Engineer: Which surface of the target, a DUF1257 domain-containing protein, does this minibinder cover?
Target: MSHIVTITTQIRDPIALNSACTRLSLPLPTIGTANLFSTEATGHCVQLPEWRYPVVCHLETGQLSYDNFEGRWGDQRHLNRLVQAYAVEKTRLEARRAGHTIVEQALEDGSIKLTVQVGGAA
Starting binder: SPLESLEDLFKIIAKAGAMFADLRLKKDENGNIKLTFELKPGPKYTKKEYEKIKKKLKKRIEEMPMPESDRKEALELLDIFMKVMENFVTEEQ

Predicted starting complex, target first:
């Protein structure tokens, strides 16, 4: 029986994805084909903490393919943190490119507060 | 002030439609406009919800009384916020 999950995100930037992995102290994504219990998937493969199988990021479409068997083979919270970290890193890239400044503050509940201000390159 | 009303509107819209964002738009002591938002872990927006939020926020900024220079800065920061929100859009629904 297949437990494969495919969701569509906007994770399409390999630079932001690498930075997200670094932020979370994860191995950098590997490009290739990974086994997902019942099938194979090809893309940028991210190994999450304590996950049995990696998350495969299809950067051309933003799709993620994974099989954590509804949490039994990996805690969904680690994927949620990867998505959050990617969003933070993508925001930093976009703001820097636009000449804006960013201040971030990690909160105790796991949220990240971002403040973006127009201008102020230094 | 106009920016105070805008902050309240963003907070209401973000709270109602965003699982991850608590938007605040402020003017600092030097007159610079800042957009603050809070990112929670996890992906959870449909494309439809994303577009609806984008239209509402843009329309509200365009309709609120404020100096045109402030409006321009607010729209630029809105674009950055909407790009961040895109990262949480899924097509499951």
């Amino acid at each position: 029986m297949s437990h494969i999950v495919t969701i569509t995100t906007q994770i399409r930037d390999p630079i932001a994805l690498n930075s997200a992995c670094t932020r979370l102290s994860l191995p950098l994504p590997t490009i290739g084909t990974a086994n997902l219990f019942s099938t194979e998937a090809t893309g940028h493969c991210v190994q999450l903490p304590e996950w049995r199988y990696p998350v495969v990021c299809h950067l051309e479409t933003g799709q993620l393919s994974y099989d954590n068997f509804e949490g039994r083979w990996g805690d969904q919270r680690h994927l949620n943190r990867l998505v959050q970290a990617y969003a933070v890193e993508k925001t930093r890239l976009e703001a820097r490119r636009a000449g804006h400044t960013i201040v971030e503050q990690a909160l105790e509940d796991g949220s990240i507060k971002l403040t973006v201000q127009v201008g102020g390159a230094a | 002030s106009p920016l105070e009303s805008l902050e309240d509107l963003f907070k209401i819209i973000a709270k109602a439609g965003a699982m991850f964002a608590d938007l605040r738009l402020k003017k600092d002591e030097n007159g610079n406009i800042k957009l603050t938002f809070e990112l929670k872990p996890g992906p959870k927006y449909t494309k439809k919800e994303y577009e609806k939020i984008k239209k509402k926020l843009k329309k509200r900024i365009e309709e609120m009384p404020m100096p045109e220079s402030d409006r321009k800065e607010a729209l630029e920061l809105l674009d950055i916020f909407m790009k961040v929100m895109e990262n949480f859009v899924t097509e499951e629904q």

Analyst: It covers an exposed strand edge, the helix beside it and a stretch near the target's N-terminus. The binder's second strand pairs with target I112 to V116, its third helix lies against the target's helix, and its tail reaches target I7. Every structure and outcome here is computed, with no experiment behind it.

Engineer: What do the binder substitutions L35F and I80L do?

Analyst: The variant scores level with the start, which remains the current lead. F35 keeps its backbone hydrogen bond to target V116 and adds packing there, while helical L80 loses V116 and only grazes target H100. The effects may cancel.

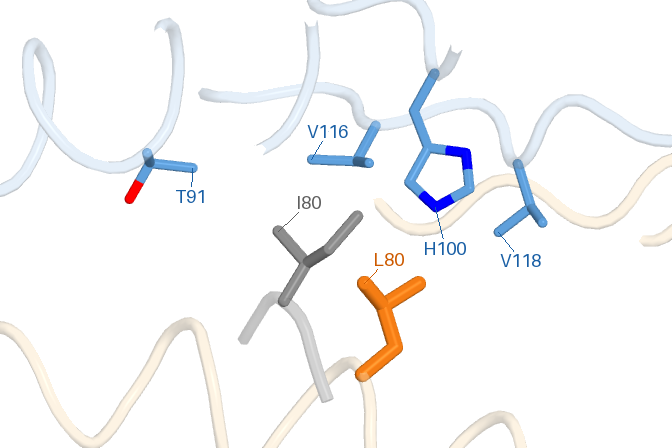
I80L beside target H100 and V116, with the old side chain gray, the new one orange and target residues blue. The close-ups each come from a single predicted structure, whose polar contacts are dashed; the text goes by what most predictions agree on, which may be fewer bonds.

Engineer: And E73Q with T90Q?

Analyst: This pair is expected to enhance affinity and becomes the current lead. In the tail, T90 merely brushes target T8, whereas the longer Q90 packs against target I7 and T9. Helical Q73 loosens its contact with target V118. The tail seems the likelier source, but neither substitution is isolated.

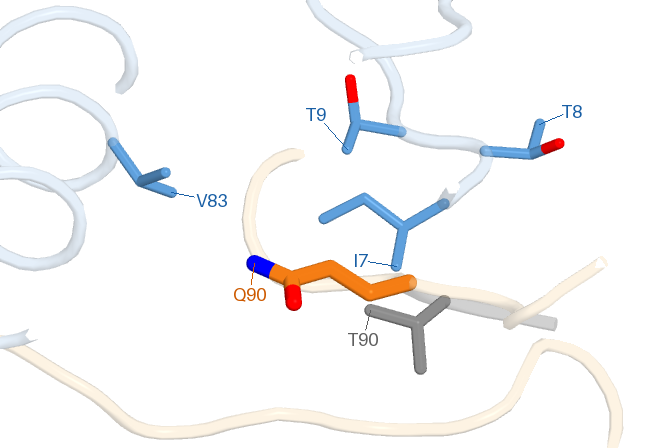
T90Q with target I7, T8 and T9.

Engineer: How about L39Y and Q93T?

Analyst: The variant is far less likely to bind, by the model, and has no reliable pose. L39 normally packs against target L114 and makes backbone hydrogen bonds to target I112 and Q84, while Q93 holds target T6 and T8. Tyrosine may crowd the strand's end, though T93 could contribute.

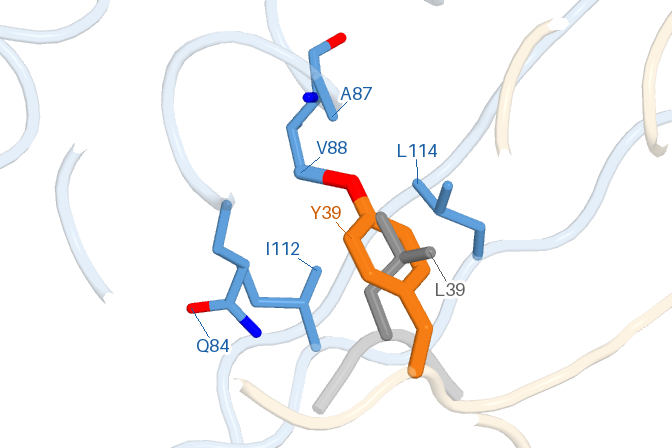
L39Y among target Q84, A87, I112 and L114.

Engineer: What about F88Y with E91V?

Analyst: They score far below the current lead, with no trustworthy placement. Helical F88 rests on target V83, Q84 and A87, and the tail's E91 pairs its backbone with target T8. Burying a hydroxyl could be costly, as could losing the glutamate.

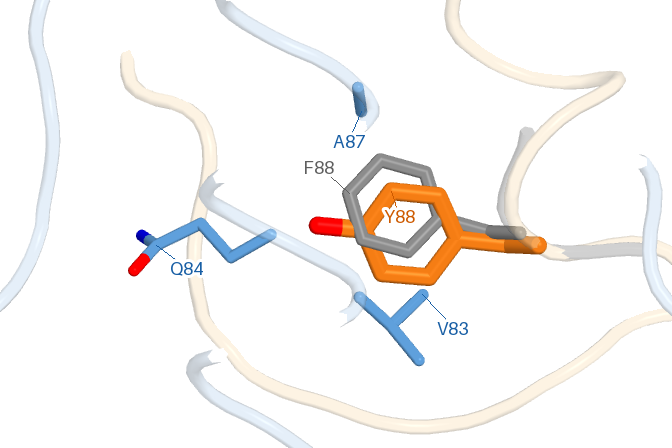
F88Y near target V83, Q84 and A87.

Engineer: Suppose we take L35I and E86D.

Analyst: Together they are predicted to destabilize the complex greatly. I35 keeps its backbone bond and adds packing on target V116, and D86 still meets target Q10. Binder Q90 loses target T9, but contacts appear elsewhere, leaving the drop largely unexplained.

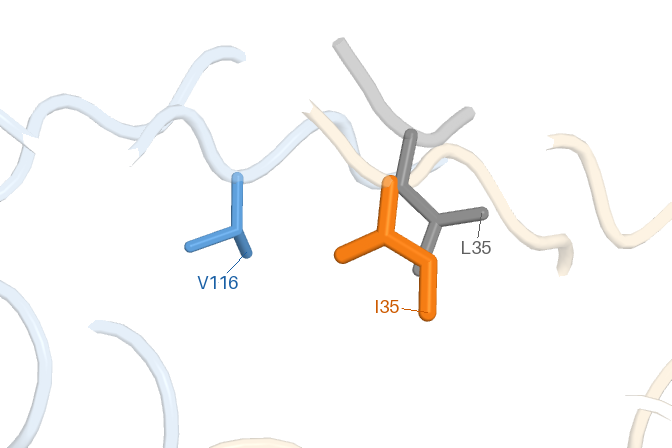
L35I next to target V116.

Engineer: What does E38V do alone?

Analyst: It is expected to give a stronger binder and becomes the current lead. Both side chains pack against target L107 and K113. In the starting structure, the glutamate lies near target D109, so valine plausibly relieves charge repulsion. Its branched shape also suits a strand.

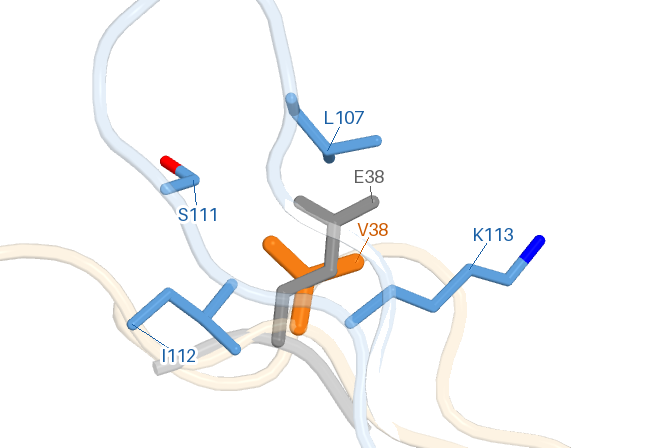
E38V with target L107 and K113.

Engineer: And E92D, in the tail?

Analyst: It is expected to reduce affinity. E92 packs against target I7, whereas aspartate only skims target T6 and I7. The charge is unchanged, so shorter reach may be responsible.

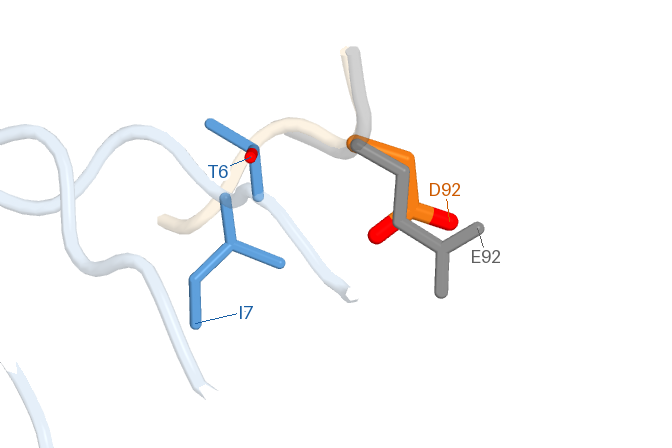
E92D beside target T6 and I7.

Engineer: How does K34Y fare?

Analyst: It scores below the current lead. Lysine and tyrosine both lie across T115 and Q117 on the target's strand, so the contacts offer no explanation.

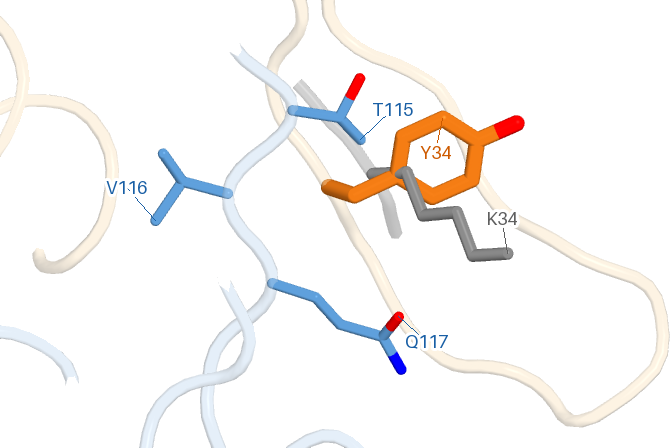
K34Y with target T115, V116 and Q117.

Engineer: What happens with F37M and K83V?

Analyst: The pair is predicted to stabilize the complex and becomes the current lead. K83 has by now no stable contact, having lost its initial salt bridge to target E94, whereas V83 packs against target K90, T91 and E94. M37 keeps its backbone bond to target L114 but loses packing there. Binder E76 gains a hydrogen bond to target H100, and binder I80 reaches target A95. The helix may sit closer, through either substitution or both.

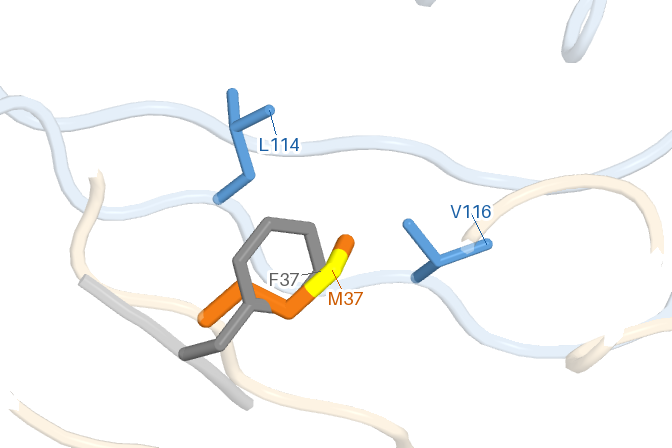
F37M near target L114 and V116.

Engineer: And P43M with Q93N?

Analyst: Predicted affinity is essentially unchanged, so neither is kept. Loop position 43 has no lasting target contact either way, and N93 preserves the backbone bond and packing with target T6.

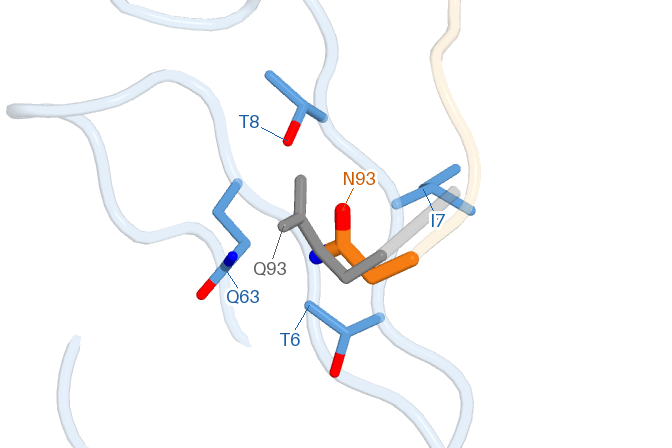
Q93N alongside target T6, I7 and T8.

Engineer: What about D28M and E92P?

Analyst: They score about even with the current lead, which stays. M28, on the first strand, grazes target Q117, while binder K34 loses that contact and T36 loses its hydrogen bond to target T115. E92 now only skims target T6 and I7, as does proline, so there may be little packing left to lose.

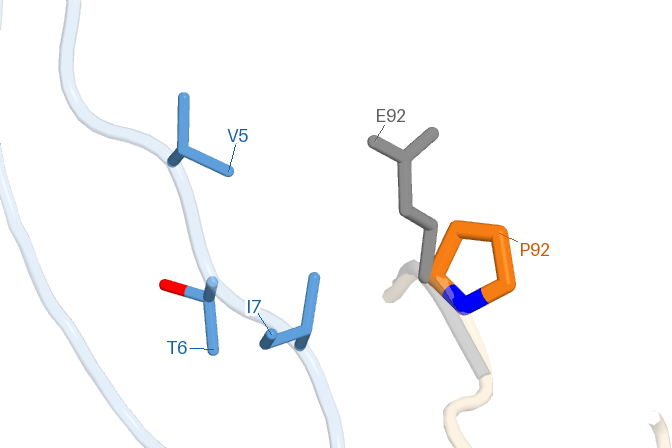
E92P with target V5, T6 and I7.

Engineer: How do E86A and N87Y compare?

Analyst: The variant is expected to be a much weaker binder. A86 still touches target Q10, and Y87 adds Q10 to its contacts with target Y86, A87 and K90. However, binder F88 loses target Q84 and A87. The larger ring may wedge the helices apart, though losing E86 could also matter.

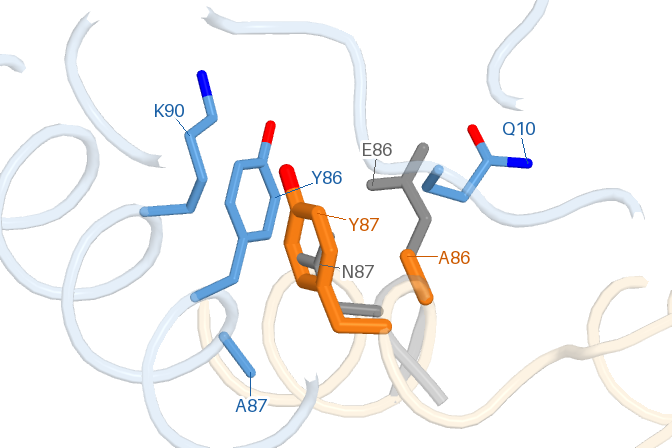
N87Y and E86A with target Q10, Y86, A87 and K90.

Engineer: And M37G with L39W?

Analyst: These score far below the current lead. Both keep their strand pairing, and W39 reaches target A87 and V88, but it loses the bond to target Q84. Binder E76 loses its bond to target H100, and binder V83 leaves target T91. Tryptophan's bulk may displace the helix, and glycine may loosen the strand.

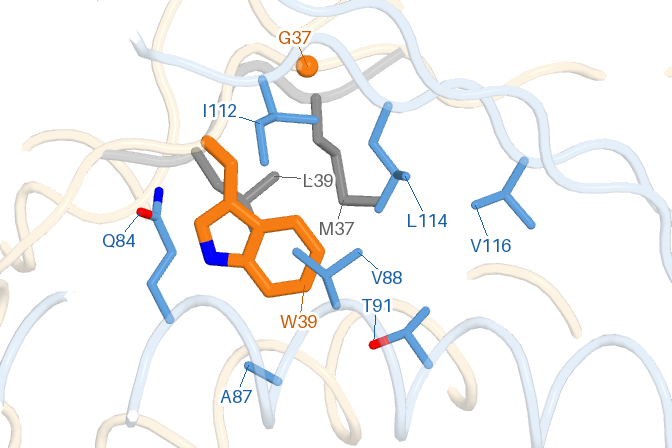
L39W and M37G among target Q84, A87, V88 and L114.

Engineer: What does E91M do?

Analyst: It is expected to reduce affinity sharply. The backbone bond to target T8 survives, but binder L39 and P41 lose target Q84, and binder E86 loses target Q10. Binder P41 and P43 gain other contacts, suggesting a shifted pose. Glutamate evidently matters in the model, though its own contacts don't show why.

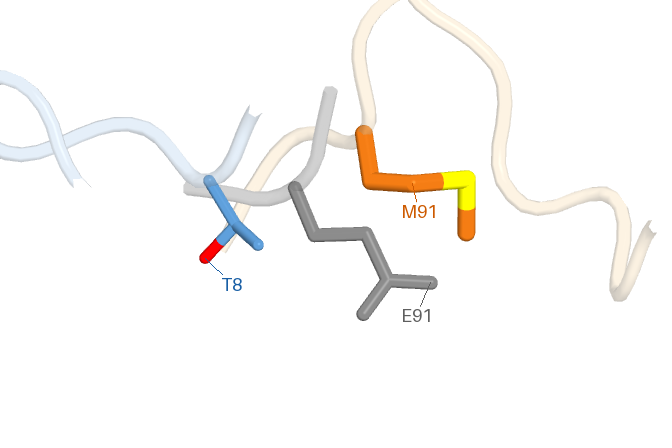
E91M beside target T8.

Engineer: How about K40S and P41L, in the loop after the strand?

Analyst: By the model, binding becomes much less likely. Position 40 makes only glancing contacts either way. P41 packs against target N80 and Q84, but leucine keeps only Q84, and binder V83 and N87 lose target T91 and K90, respectively. Proline's rigidity may help position the loop.

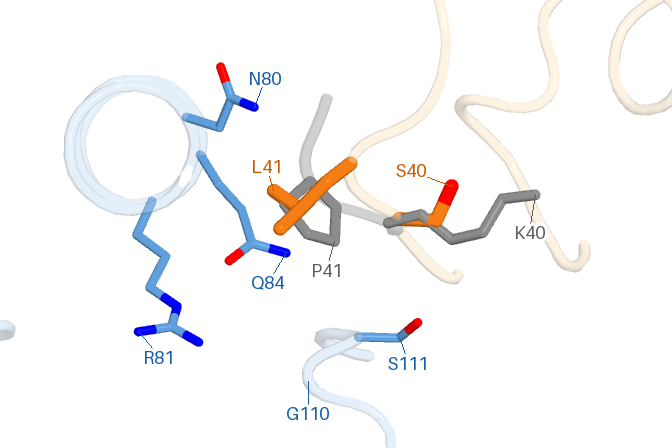
P41L and K40S near target N80, Q84 and S111.

Engineer: And I33T with P41K?

Analyst: They are predicted to destabilize the complex severely. T33 gains a backbone bond to target V118, but K41 makes no persistent contact, and binder L39 and F88 lose their bond and packing, respectively, with target Q84. This again suggests a role for proline, without isolating it.

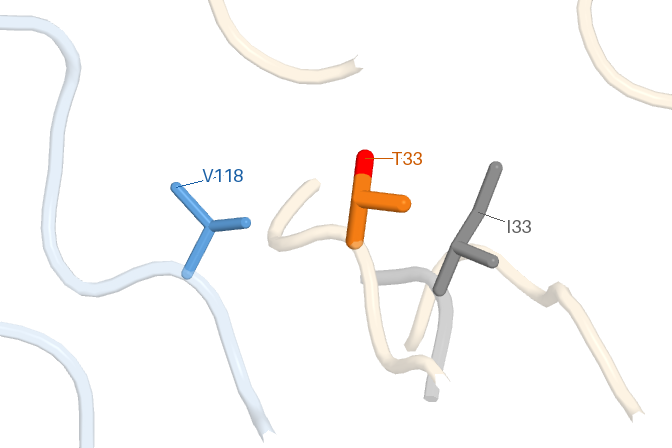
I33T next to target V118.

Engineer: What about L39P and L77F?

Analyst: The variant scores far below the current lead and lacks a dependable pose. Proline has no backbone NH, so it may break the pairing with target I112. Phenylalanine might also overfill the spot where helical L77 meets target V116 and V118.

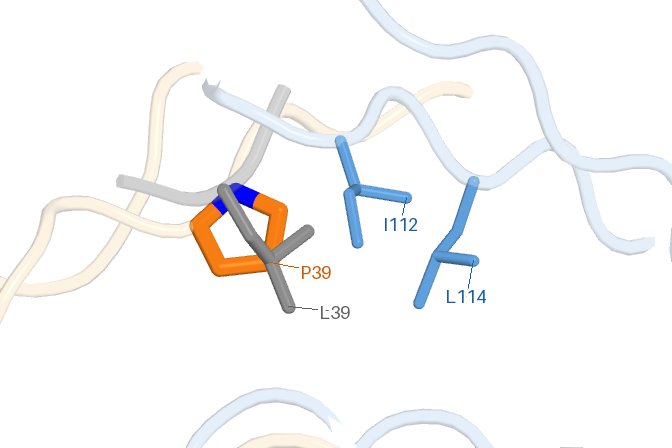
L39P with target I112 and L114.

Engineer: And Q93N by itself?

Analyst: It is expected to leave affinity about the same, and the current lead stands. N93 retains the target T6 contacts and adds a hydrogen bond to target T8, without evident benefit.

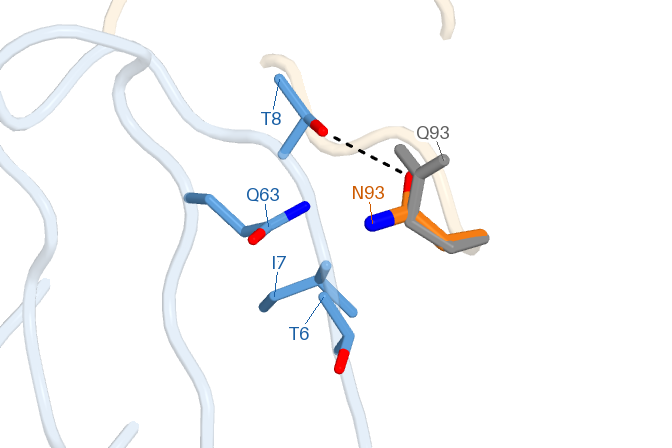
Q93N near target T6 and T8.

Engineer: What do E91K and E92H do?

Analyst: They are expected to make a far weaker binder, with no credible placement. E91 normally pairs with target T8, while E92 only skims target T6 and I7. Two negative charges disappear and a positive one arrives. Since E91M alone is very costly, position 91 is the likelier cause.

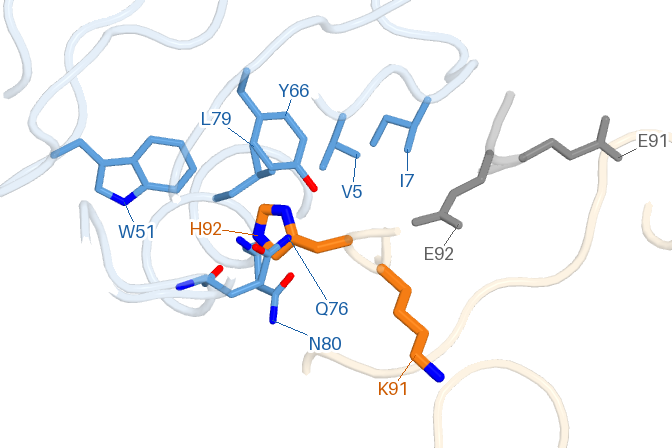
E92H and E91K, laid onto the earlier design's pose, with target V5, I7, W51 and Y66.

Engineer: Which design is best overall?

Analyst: The one carrying F37M, E38V, E73Q, K83V and T90Q. It scores far above the start, with a confidently predicted interface.
Final binder: SPLESLEDLFKIIAKAGAMFADLRLKKDENGNIKLTMVLKPGPKYTKKEYEKIKKKLKKRIEEMPMPESDRKQALELLDIFMVVMENFVQEEQ

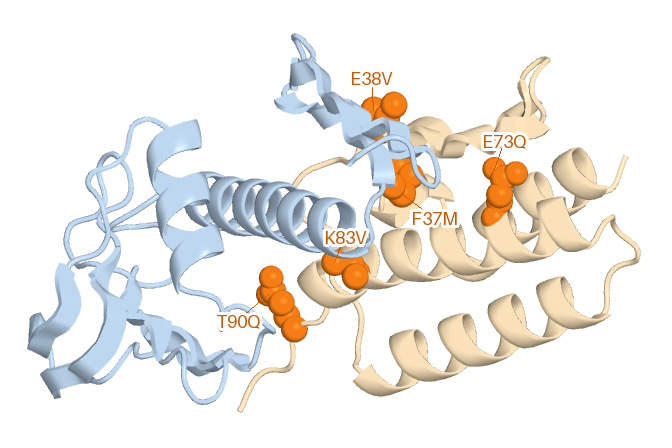
The final complex, with the target pale blue, the binder pale orange and side chains that differ from the start as orange spheres.

Engineer: So what does this target want from a binder?

Analyst: The predictions favor backbone pairing in two places: binder L35, M37 and L39 with target V116, L114 and I112, and binder E91 and Q93 with target T8 and T6. On the binder's strand, they prefer valine to glutamate at 38, lysine to tyrosine at 34, and apparently leucine at 39, followed by proline at 41. The tail favors glutamate at 91 and accepts either amide at 93.

Along the binder's helix, the best model uses nonpolar L77, I80, V83, V84 and F88 for packing, with E76 bonding to target H100, E86 on target Q10 and a compact N87. Methionine at 37, valine at 83 and glutamine at 73 and 90 are supported only in pairs.

The predictions argue against aspartate at 92 and against replacing E91. Less certainly, because partner substitutions share the blame, they disfavor aromatics or proline at 39, glycine at 37, tyrosine at 87 or 88, shortening E86 and replacing P41.